Residue replacements in an antibody Fv against a Hyphomonas chaperone domain protein

The target is the ubiquinol-cytochrome c chaperone domain-containing protein from Hyphomonas: MQEAKGFPMLWARRKRTNIKRTAGALHSGMVMASLEPALYERGLAIDTFEGRAAMVTAHASLLIPRLNAMEARDGDRLAEAVNALILDGFDASFREKGVGDSSIARKMRKLAEVHYGLGKSLAEAYAVEDNARADAVAACVRRNAICMPDKEIELADYLLVRRQWLADQPDEAFLSGALFWKSLV

The starting Fv, with VH and VL each numbered sequentially, is: VH: QVQLVQSGAEVKKPGASVKVSCKASGYTFTDYYINWMRQAPGQGLEWMGWISPRSGSTTYADKFQGRVTFTLDTSISTAYMELSRLRSDDTAVYYCARYDADDPSQSTFDIWGQGTLVTVSS VL: DVVMTQSPLSLPVTLGQPASISCRSSQSRVNLLGITPLHWYLQKPGQSPQLLIYEVSNRFSGVPDRFSGSGSGTDFTLKISRVEAEDVGVYYCMQSYGLRFTFGQGTKLEIK

This is the structural model for those sequences.
Amino acid sequence: MQEAKGFPMLWARRKRTNIKRTAGALHSGMVMASLEPALYERGLAIDTFEGRAAMVTAHASLLIPRLNAMEARDGDRLAEAVNALILDGFDASFREKGVGDSSIARKMRKLAEVHYGLGKSLAEAYAVEDNARADAVAACVRRNAICMPDKEIELADYLLVRRQWLADQPDEAFLSGALFWKSLV
Amino acid sequence: QVQLVQSGAEVKKPGASVKVSCKASGYTFTDYYINWMRQAPGQGLEWMGWISPRSGSTTYADKFQGRVTFTLDTSISTAYMELSRLRSDDTAVYYCARYDADDPSQSTFDIWGQGTLVTVSS
Amino acid sequence: DVVMTQSPLSLPVTLGQPASISCRSSQSRVNLLGITPLHWYLQKPGQSPQLLIYEVSNRFSGVPDRFSGSGSGTDFTLKISRVEAEDVGVYYCMQSYGLRFTFGQGTKLEIK
Repeated sequence: MQEAKGFPMLWARRKRTNIKRTAGALHSGMVMASLEPALYERGLAIDTFEGRAAMVTAHASLLIPRLNAMEARDGDRLAEAVNALILDGFDASFREKGVGDSSIARKMRKLAEVHYGLGKSLAEAYAVEDNARADAVAACVRRNAICMPDKEIELADYLLVRRQWLADQPDEAFLSGALFWKSLV
Repeated sequence: QVQLVQSGAEVKKPGASVKVSCKASGYTFTDYYINWMRQAPGQGLEWMGWISPRSGSTTYADKFQGRVTFTLDTSISTAYMELSRLRSDDTAVYYCARYDADDPSQSTFDIWGQGTLVTVSS
Repeated sequence: DVVMTQSPLSLPVTLGQPASISCRSSQSRVNLLGITPLHWYLQKPGQSPQLLIYEVSNRFSGVPDRFSGSGSGTDFTLKISRVEAEDVGVYYCMQSYGLRFTFGQGTKLEIK
């Protein structure tokens, strides 16, 4: 008889991330960064429902891959939970505007297609080699009309600076939900 | 006092590699990216790329992609640049310089190393 | 990528006279605060480059007030109101985009 094999994983799990609460904190911080007034005042974002949604998607395109890149398995769970909260926020916004039940599903399907399409396009642009990445991001921003005309290069710089800032944060900032999005603008 | 001190001059043959060190002192090493530049004899400054001391992430200028590698040893506050498959036109003075990691969009190179002459001759 | 073009590439100047160096970028740029990330460096003979002017017009600590920077959009100028012997060297402009950096070709200032 020997039970020495069991370093109990249960007490290690007691220190695991509360996914729901942590994802809520990460989502809230990301949305606040997406709504920073200076972005809109400078023309880096368009102050319409669609423009604010696109800016949320643009910030999600930075945060979600960073969460998936963590070695801890909770990173993937946090990424999934944050994306679900984004979609829930879109649905709640339609309902608050008084969109009827008969059209909610269609409007949500369309907005989700835009969200995933833009997110995928930005992710592809970020994957381009270093020397061409800024131009690829600017071209993606231009094709999707995320910002005012002639602001695409500035928004690309903003997104790449934010991307590097997230890369430089310790995994613990994400796992604890204590990620503070300092103002860049 | 804040400074970056680089390793001494090197003489290499074509096809070899060189590794230049850049030791930081007088400041918190992880607060600043380390950038690398070079300057061929009689020519202007050329940016080679940077390394983040916090994440280890790197960016390389296109001209050097595939031949240059940046590394760190944070325990001794030192950055390294290794350039491989050397050619005679790699003869240059190589510089390191720091760049504020907390405000990278608005930073500039305020402190430079003294430079390291690398001579590639057959 | 952005291309930075300086003129002149060689600038002989008489002591005590003004000097002016031009820098042109291929693209207009501003940073996240709406400030142009255009900087000037001086490399004195046998020395490492040193920062002179940051963000178009701000003198770095210890830089004499005879140095001034100006410009907007794609066109920038460094001026020295009265050239001194210690001002000899090569002047570079530099700008960033997407966390990448580009230097101008350099302007060699000499006393004639």

All structures and outcomes described here come from computation, and none has been measured experimentally.

The first trial makes the replacement VL Gly98→Val in CDR-L3, where the glycine backbone hydrogen-bonds to target Asp157. The variant is predicted to bind worse, and the starting design remains the template, the best design so far. No reliable binding mode emerges, so contacts cannot explain the loss.

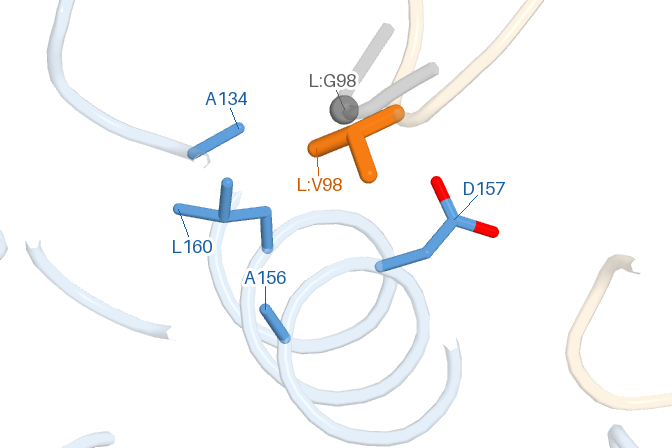
VL Gly98→Val laid onto the template's pose, with the old residue gray, the new one orange and target Ala134, Ala156, Asp157 and Leu160 blue. In every panel, a dashed line is a polar contact in that particular model; a bond that most other predictions lack is treated as absent in the text.

VL Tyr97→Val alters the adjacent residue, which rests against target Ala134 and Ile153 and hydrogen-bonds to the Ala134 backbone. Predicted binding is far worse. The variant cannot be placed with confidence, but valine presumably lacks the reach and the hydroxyl group needed for the tyrosine's contacts.

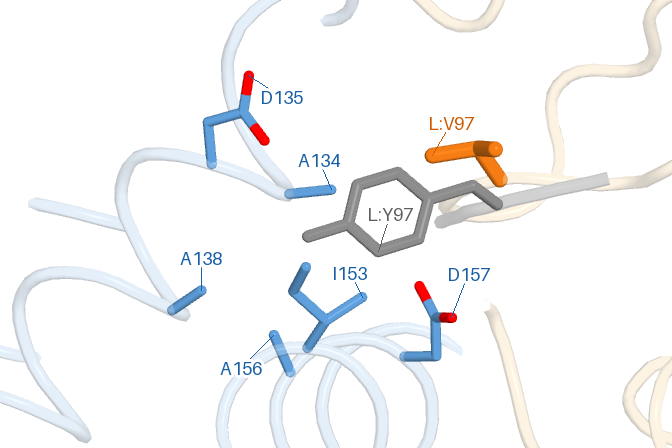
VL Tyr97→Val, with target Ala134, Asp135, Ile153 and Asp157.

In VH Asp102→Trp + VL Leu33→Lys, the CDR-H3 aspartate starts with a backbone hydrogen bond to target Lys182, and the CDR-L1 leucine lies against target Val185. The pair is predicted to bind far better and becomes the template. VH Trp102 keeps the backbone bond, VL Lys33 makes one to target Arg42, and VL Arg100 gains a salt bridge with target Asp130. These polar additions may explain the gain, which cannot be assigned to either replacement alone.

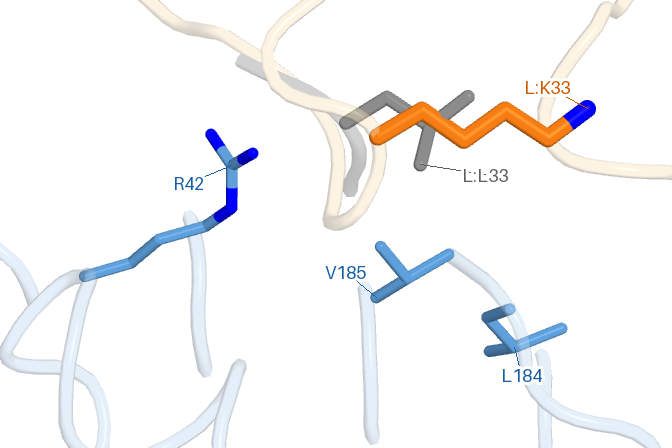
VL Leu33→Lys, with target Arg42, Leu184 and Val185.

VH Ser55→Thr adds a methyl group to a CDR-H2 serine that touches and hydrogen-bonds to target Asp168. This variant is predicted to bind far worse than the template. Threonine retains both interactions, while VH Thr59 leaves target Asp130 and VL Tyr97 gains a hydrogen bond to target Asp135. These changes do not readily account for so large a loss.

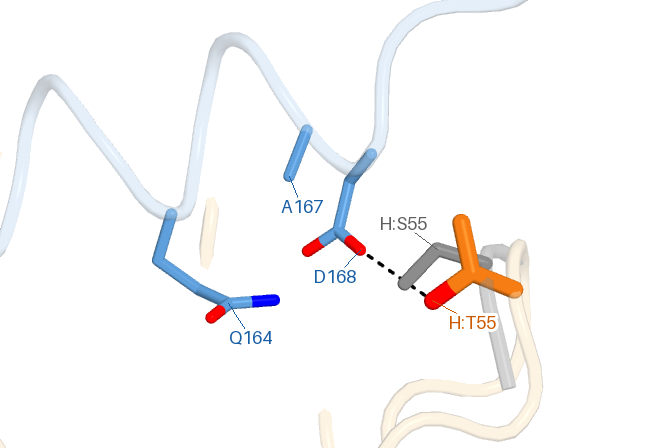
VH Ser55→Thr, with target Gln164, Ala167 and Asp168.

The next trial, VH Trp50→Thr, replaces a CDR-H2 ring that lies against target Gln164. The prediction is for worse binding. Threonine makes no lasting target contact, and VL Tyr97 loses its hold on target Ala134 and Ile153. The bulky tryptophan may therefore help to position both variable domains.

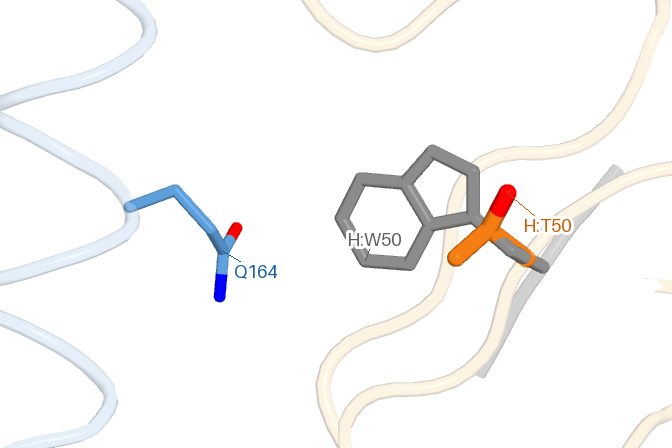
VH Trp50→Thr, with target Gln164.

VL Lys33→Glu reverses the charge of a residue with a backbone hydrogen bond to target Arg42. Predicted binding is about the same, and the template keeps lysine. The pose shifts, and glutamate only grazes target Pro149 and Asp150. VH Ala101 and Trp102 reach target Val161 and Arg162, respectively, while VH Tyr33, Thr59 and Asp62 give up contacts. Gains and losses may cancel, and a positive charge here seems dispensable.

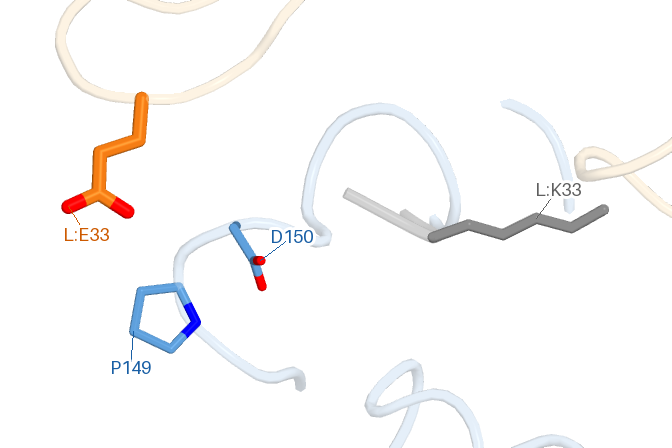
VL Lys33→Glu, with the old binder laid onto the new pose beside target Pro149 and Asp150.

VH Trp50→Thr + VH Asp103→Tyr changes the ring beside target Gln164 together with a CDR-H3 aspartate that just brushes target Lys182. The combination is predicted to bind far worse and yields no dependable pose. Since VH Thr50 alone costs less, the tyrosine probably adds to the damage, at least in this pairing.

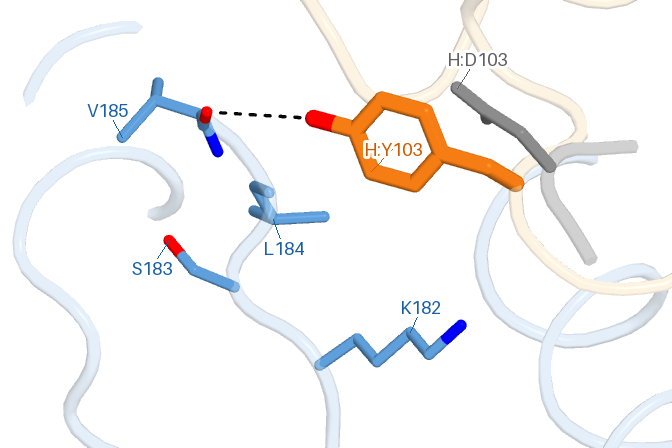
VH Asp103→Tyr, with target Lys182, Ser183, Leu184 and Val185.

VL Gly98→Val is now made in the current template, where glycine still has its backbone hydrogen bond to target Asp157. The variant is predicted to bind better and is carried forward. Valine settles against target Asp157 and Leu160, although VL Tyr97 loses its bond to target Ala134 and VL Leu99 leaves target Val161. The added nonpolar contact plausibly outweighs these losses. The contrast with the first trial suggests that the benefit depends on VH Trp102, VL Lys33 or both.

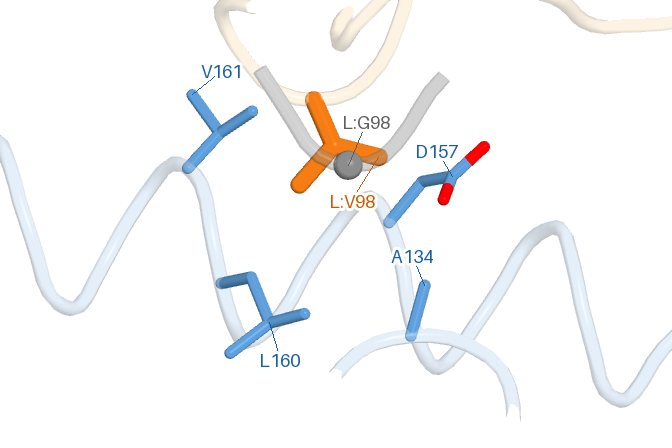
VL Gly98→Val, with target Ala134, Asp157, Leu160 and Val161.

VH Ser52→Thr enlarges another CDR-H2 serine that hydrogen-bonds to target Asp168. Binding is predicted to be worse, so serine stays. Threonine preserves the bond and also presses against Asp168, but VH Ser57 loses its hydrogen bond to target Gln164. The branched side chain may disturb a closely fitted loop.

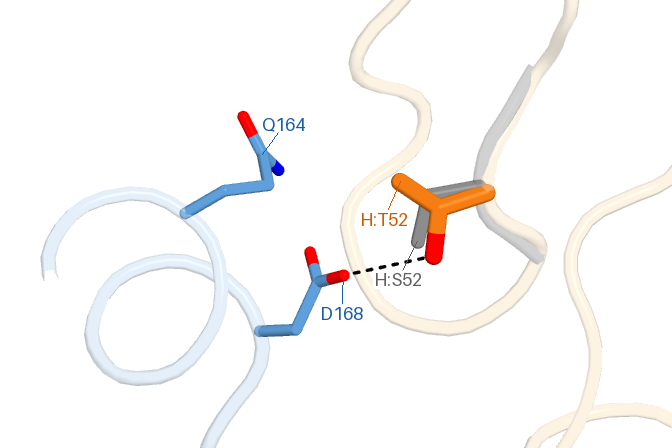
VH Ser52→Thr, with target Gln164 and Asp168.

VL Leu32→Phe concerns a CDR-L1 leucine that has a backbone hydrogen bond to target Arg42 and contacts target Tyr158, Val161, Arg162 and Leu184. Predicted to bind better, this variant becomes the template. Phenylalanine keeps all these partners except Arg162 and adds packing and a backbone hydrogen bond with target Asp157. Elsewhere, VL Arg29 trades contact with target Ile153 for a salt bridge to Asp135, and VL Arg100 comes to rest against target Asp130. The gain may reflect better seating of the loop more than the ring itself.

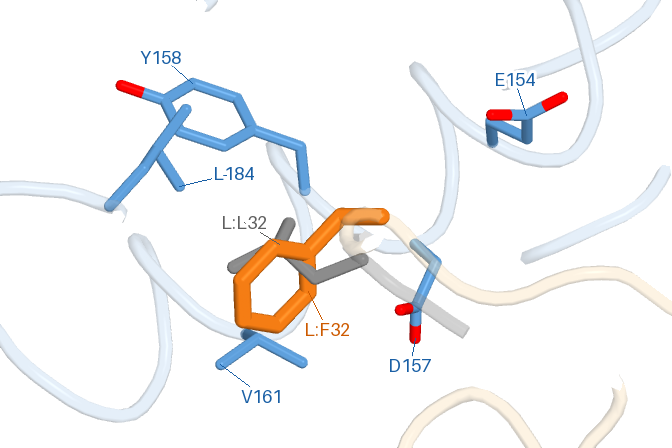
VL Leu32→Phe, with the old binder laid onto the new pose beside target Asp157, Tyr158, Val161 and Leu184.

VH Arg54→Leu + VL Phe32→Tyr replaces a CDR-H2 arginine lying on target Asp168 and the ring set among target Asp157, Tyr158, Val161 and Leu184. Predicted binding hardly changes, and neither replacement is kept. Leucine still touches Asp168, and tyrosine adds packing and a hydrogen bond with target Arg162. Loss of the salt bridge from VL Arg100 to target Asp130 accompanies these contacts, with no evident net effect.

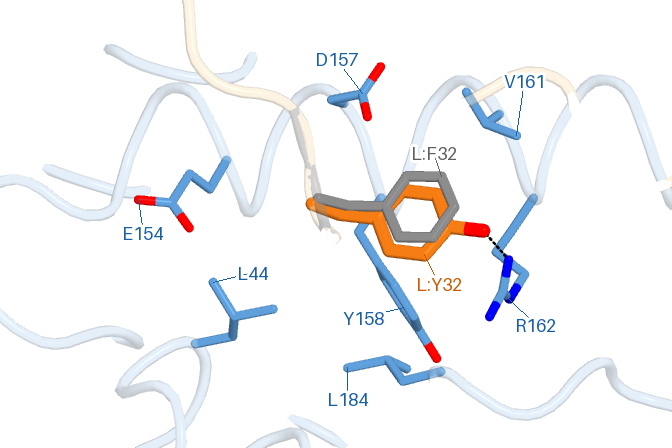
VL Phe32→Tyr in the paired variant, with target Asp157, Tyr158, Val161, Arg162 and Leu184.

VL Phe32→Tyr is then tried alone, starting from the same phenylalanine contacts. It is predicted to bind about as well as the template, which stands. The bond to target Arg162 forms again, perhaps only repaying the cost of removing water from the two polar groups.

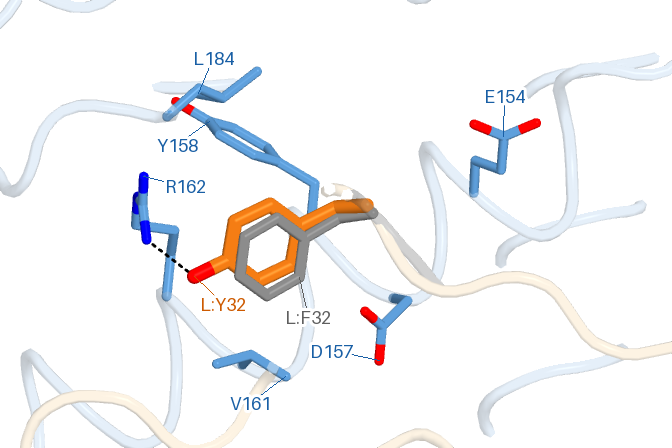
VL Phe32→Tyr alone, with target Asp157, Tyr158, Val161, Arg162 and Leu184.

VL Phe32→Tyr + VL Val98→Phe also changes the valine, which now contacts target Ala134, Asp157 and Leu160 and has a backbone hydrogen bond to Asp157. This pair is predicted to bind worse. VL Phe98 keeps that bond but no longer packs against Asp157, VL Tyr32 lacks the backbone bond to target Arg42, and the VL Arg100 salt bridge breaks. As the tyrosine alone is neutral, excess bulk at VL position 98 is the likelier cause.

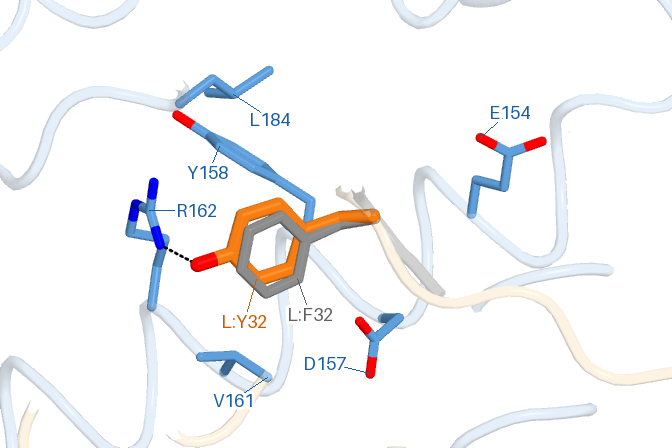
VL Phe32→Tyr in the variant carrying VL Phe98, with target Asp157, Tyr158, Arg162 and Leu184.

VH Arg54→Glu reverses the charge of the side chain resting on target Asp168. Predicted binding is essentially unchanged, and arginine is retained. Glutamate brings a like charge close to Asp168, while VL Asp1 gains contacts with target Asn131 and VL Val30 with target Ile153. Either the repulsion is weak or these additions offset it.

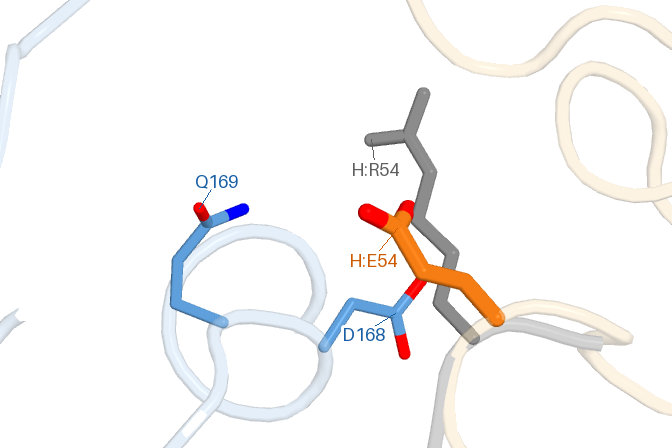
VH Arg54→Glu, with target Asp168 and Gln169.

VL Phe32→Asn puts a small amide in place of the ring that contacts target Asp157, Tyr158, Val161 and Leu184. The variant is predicted to bind about equally well, leaving the template as it is. Asparagine loses Val161 but keeps the backbone bonds to target Arg42 and Asp157, and adds a further hydrogen bond to Asp157. That polar contact may compensate for the smaller surface.

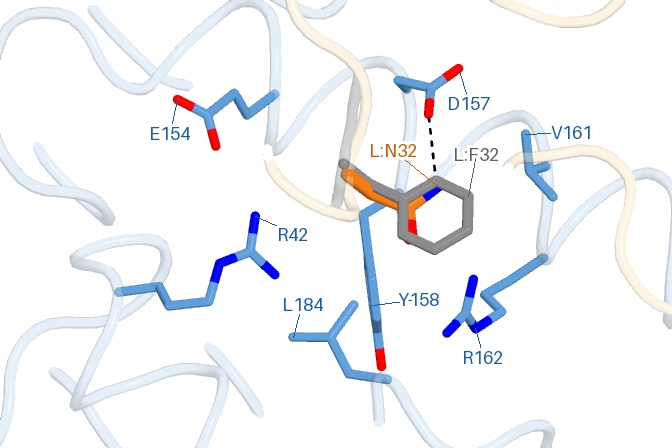
VL Phe32→Asn, with target Arg42, Asp157, Tyr158, Val161 and Leu184.

The best design overall carries VH Asp102→Trp + VL Leu32→Phe + VL Leu33→Lys + VL Gly98→Val. Its interface is modelled with confidence, and it is predicted to bind far better than the starting Fv.

Its sequence is: VH: QVQLVQSGAEVKKPGASVKVSCKASGYTFTDYYINWMRQAPGQGLEWMGWISPRSGSTTYADKFQGRVTFTLDTSISTAYMELSRLRSDDTAVYYCARYDAWDPSQSTFDIWGQGTLVTVSS VL: DVVMTQSPLSLPVTLGQPASISCRSSQSRVNFKGITPLHWYLQKPGQSPQLLIYEVSNRFSGVPDRFSGSGSGTDFTLKISRVEAEDVGVYYCMQSYVLRFTFGQGTKLEIK

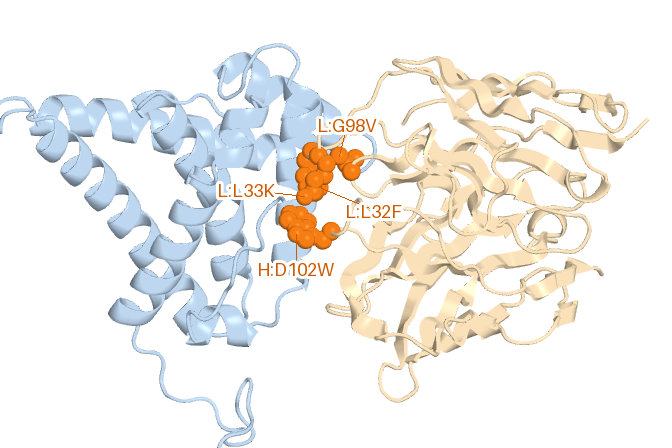
The final complex, with the target pale blue, the binder pale orange and the side chains that differ from the start as orange spheres.

The predictions favor a binder that holds the helical face from target Ile153 to Asp168 with both chains. In VH, Tyr33, Trp50, Ser52, Ser55 and Ser57 engage target Gln164 and Asp168, with a large ring preferred at position 50 and small serines at 52 and 55. VH position 54 is tolerant, even of a charge reversal. VH Trp102 and VL Lys33 are favored as a pair, although glutamate can stand in for the lysine.

In VL, the predictions favor tyrosine at position 97 and, once that pair is present, a compact valine at 98 against target Asp157 and Leu160. VL position 32 accepts phenylalanine, tyrosine or asparagine, all of which engage target Asp157 as leucine does not. VL Arg29 and Arg100 add salt bridges to target Asp135 and Asp130. The changes to avoid, on these predictions, are shrinking VH Trp50 or VL Tyr97, branching VH Ser52 or Ser55, and probably placing aromatic rings at VL 98 or VH 103.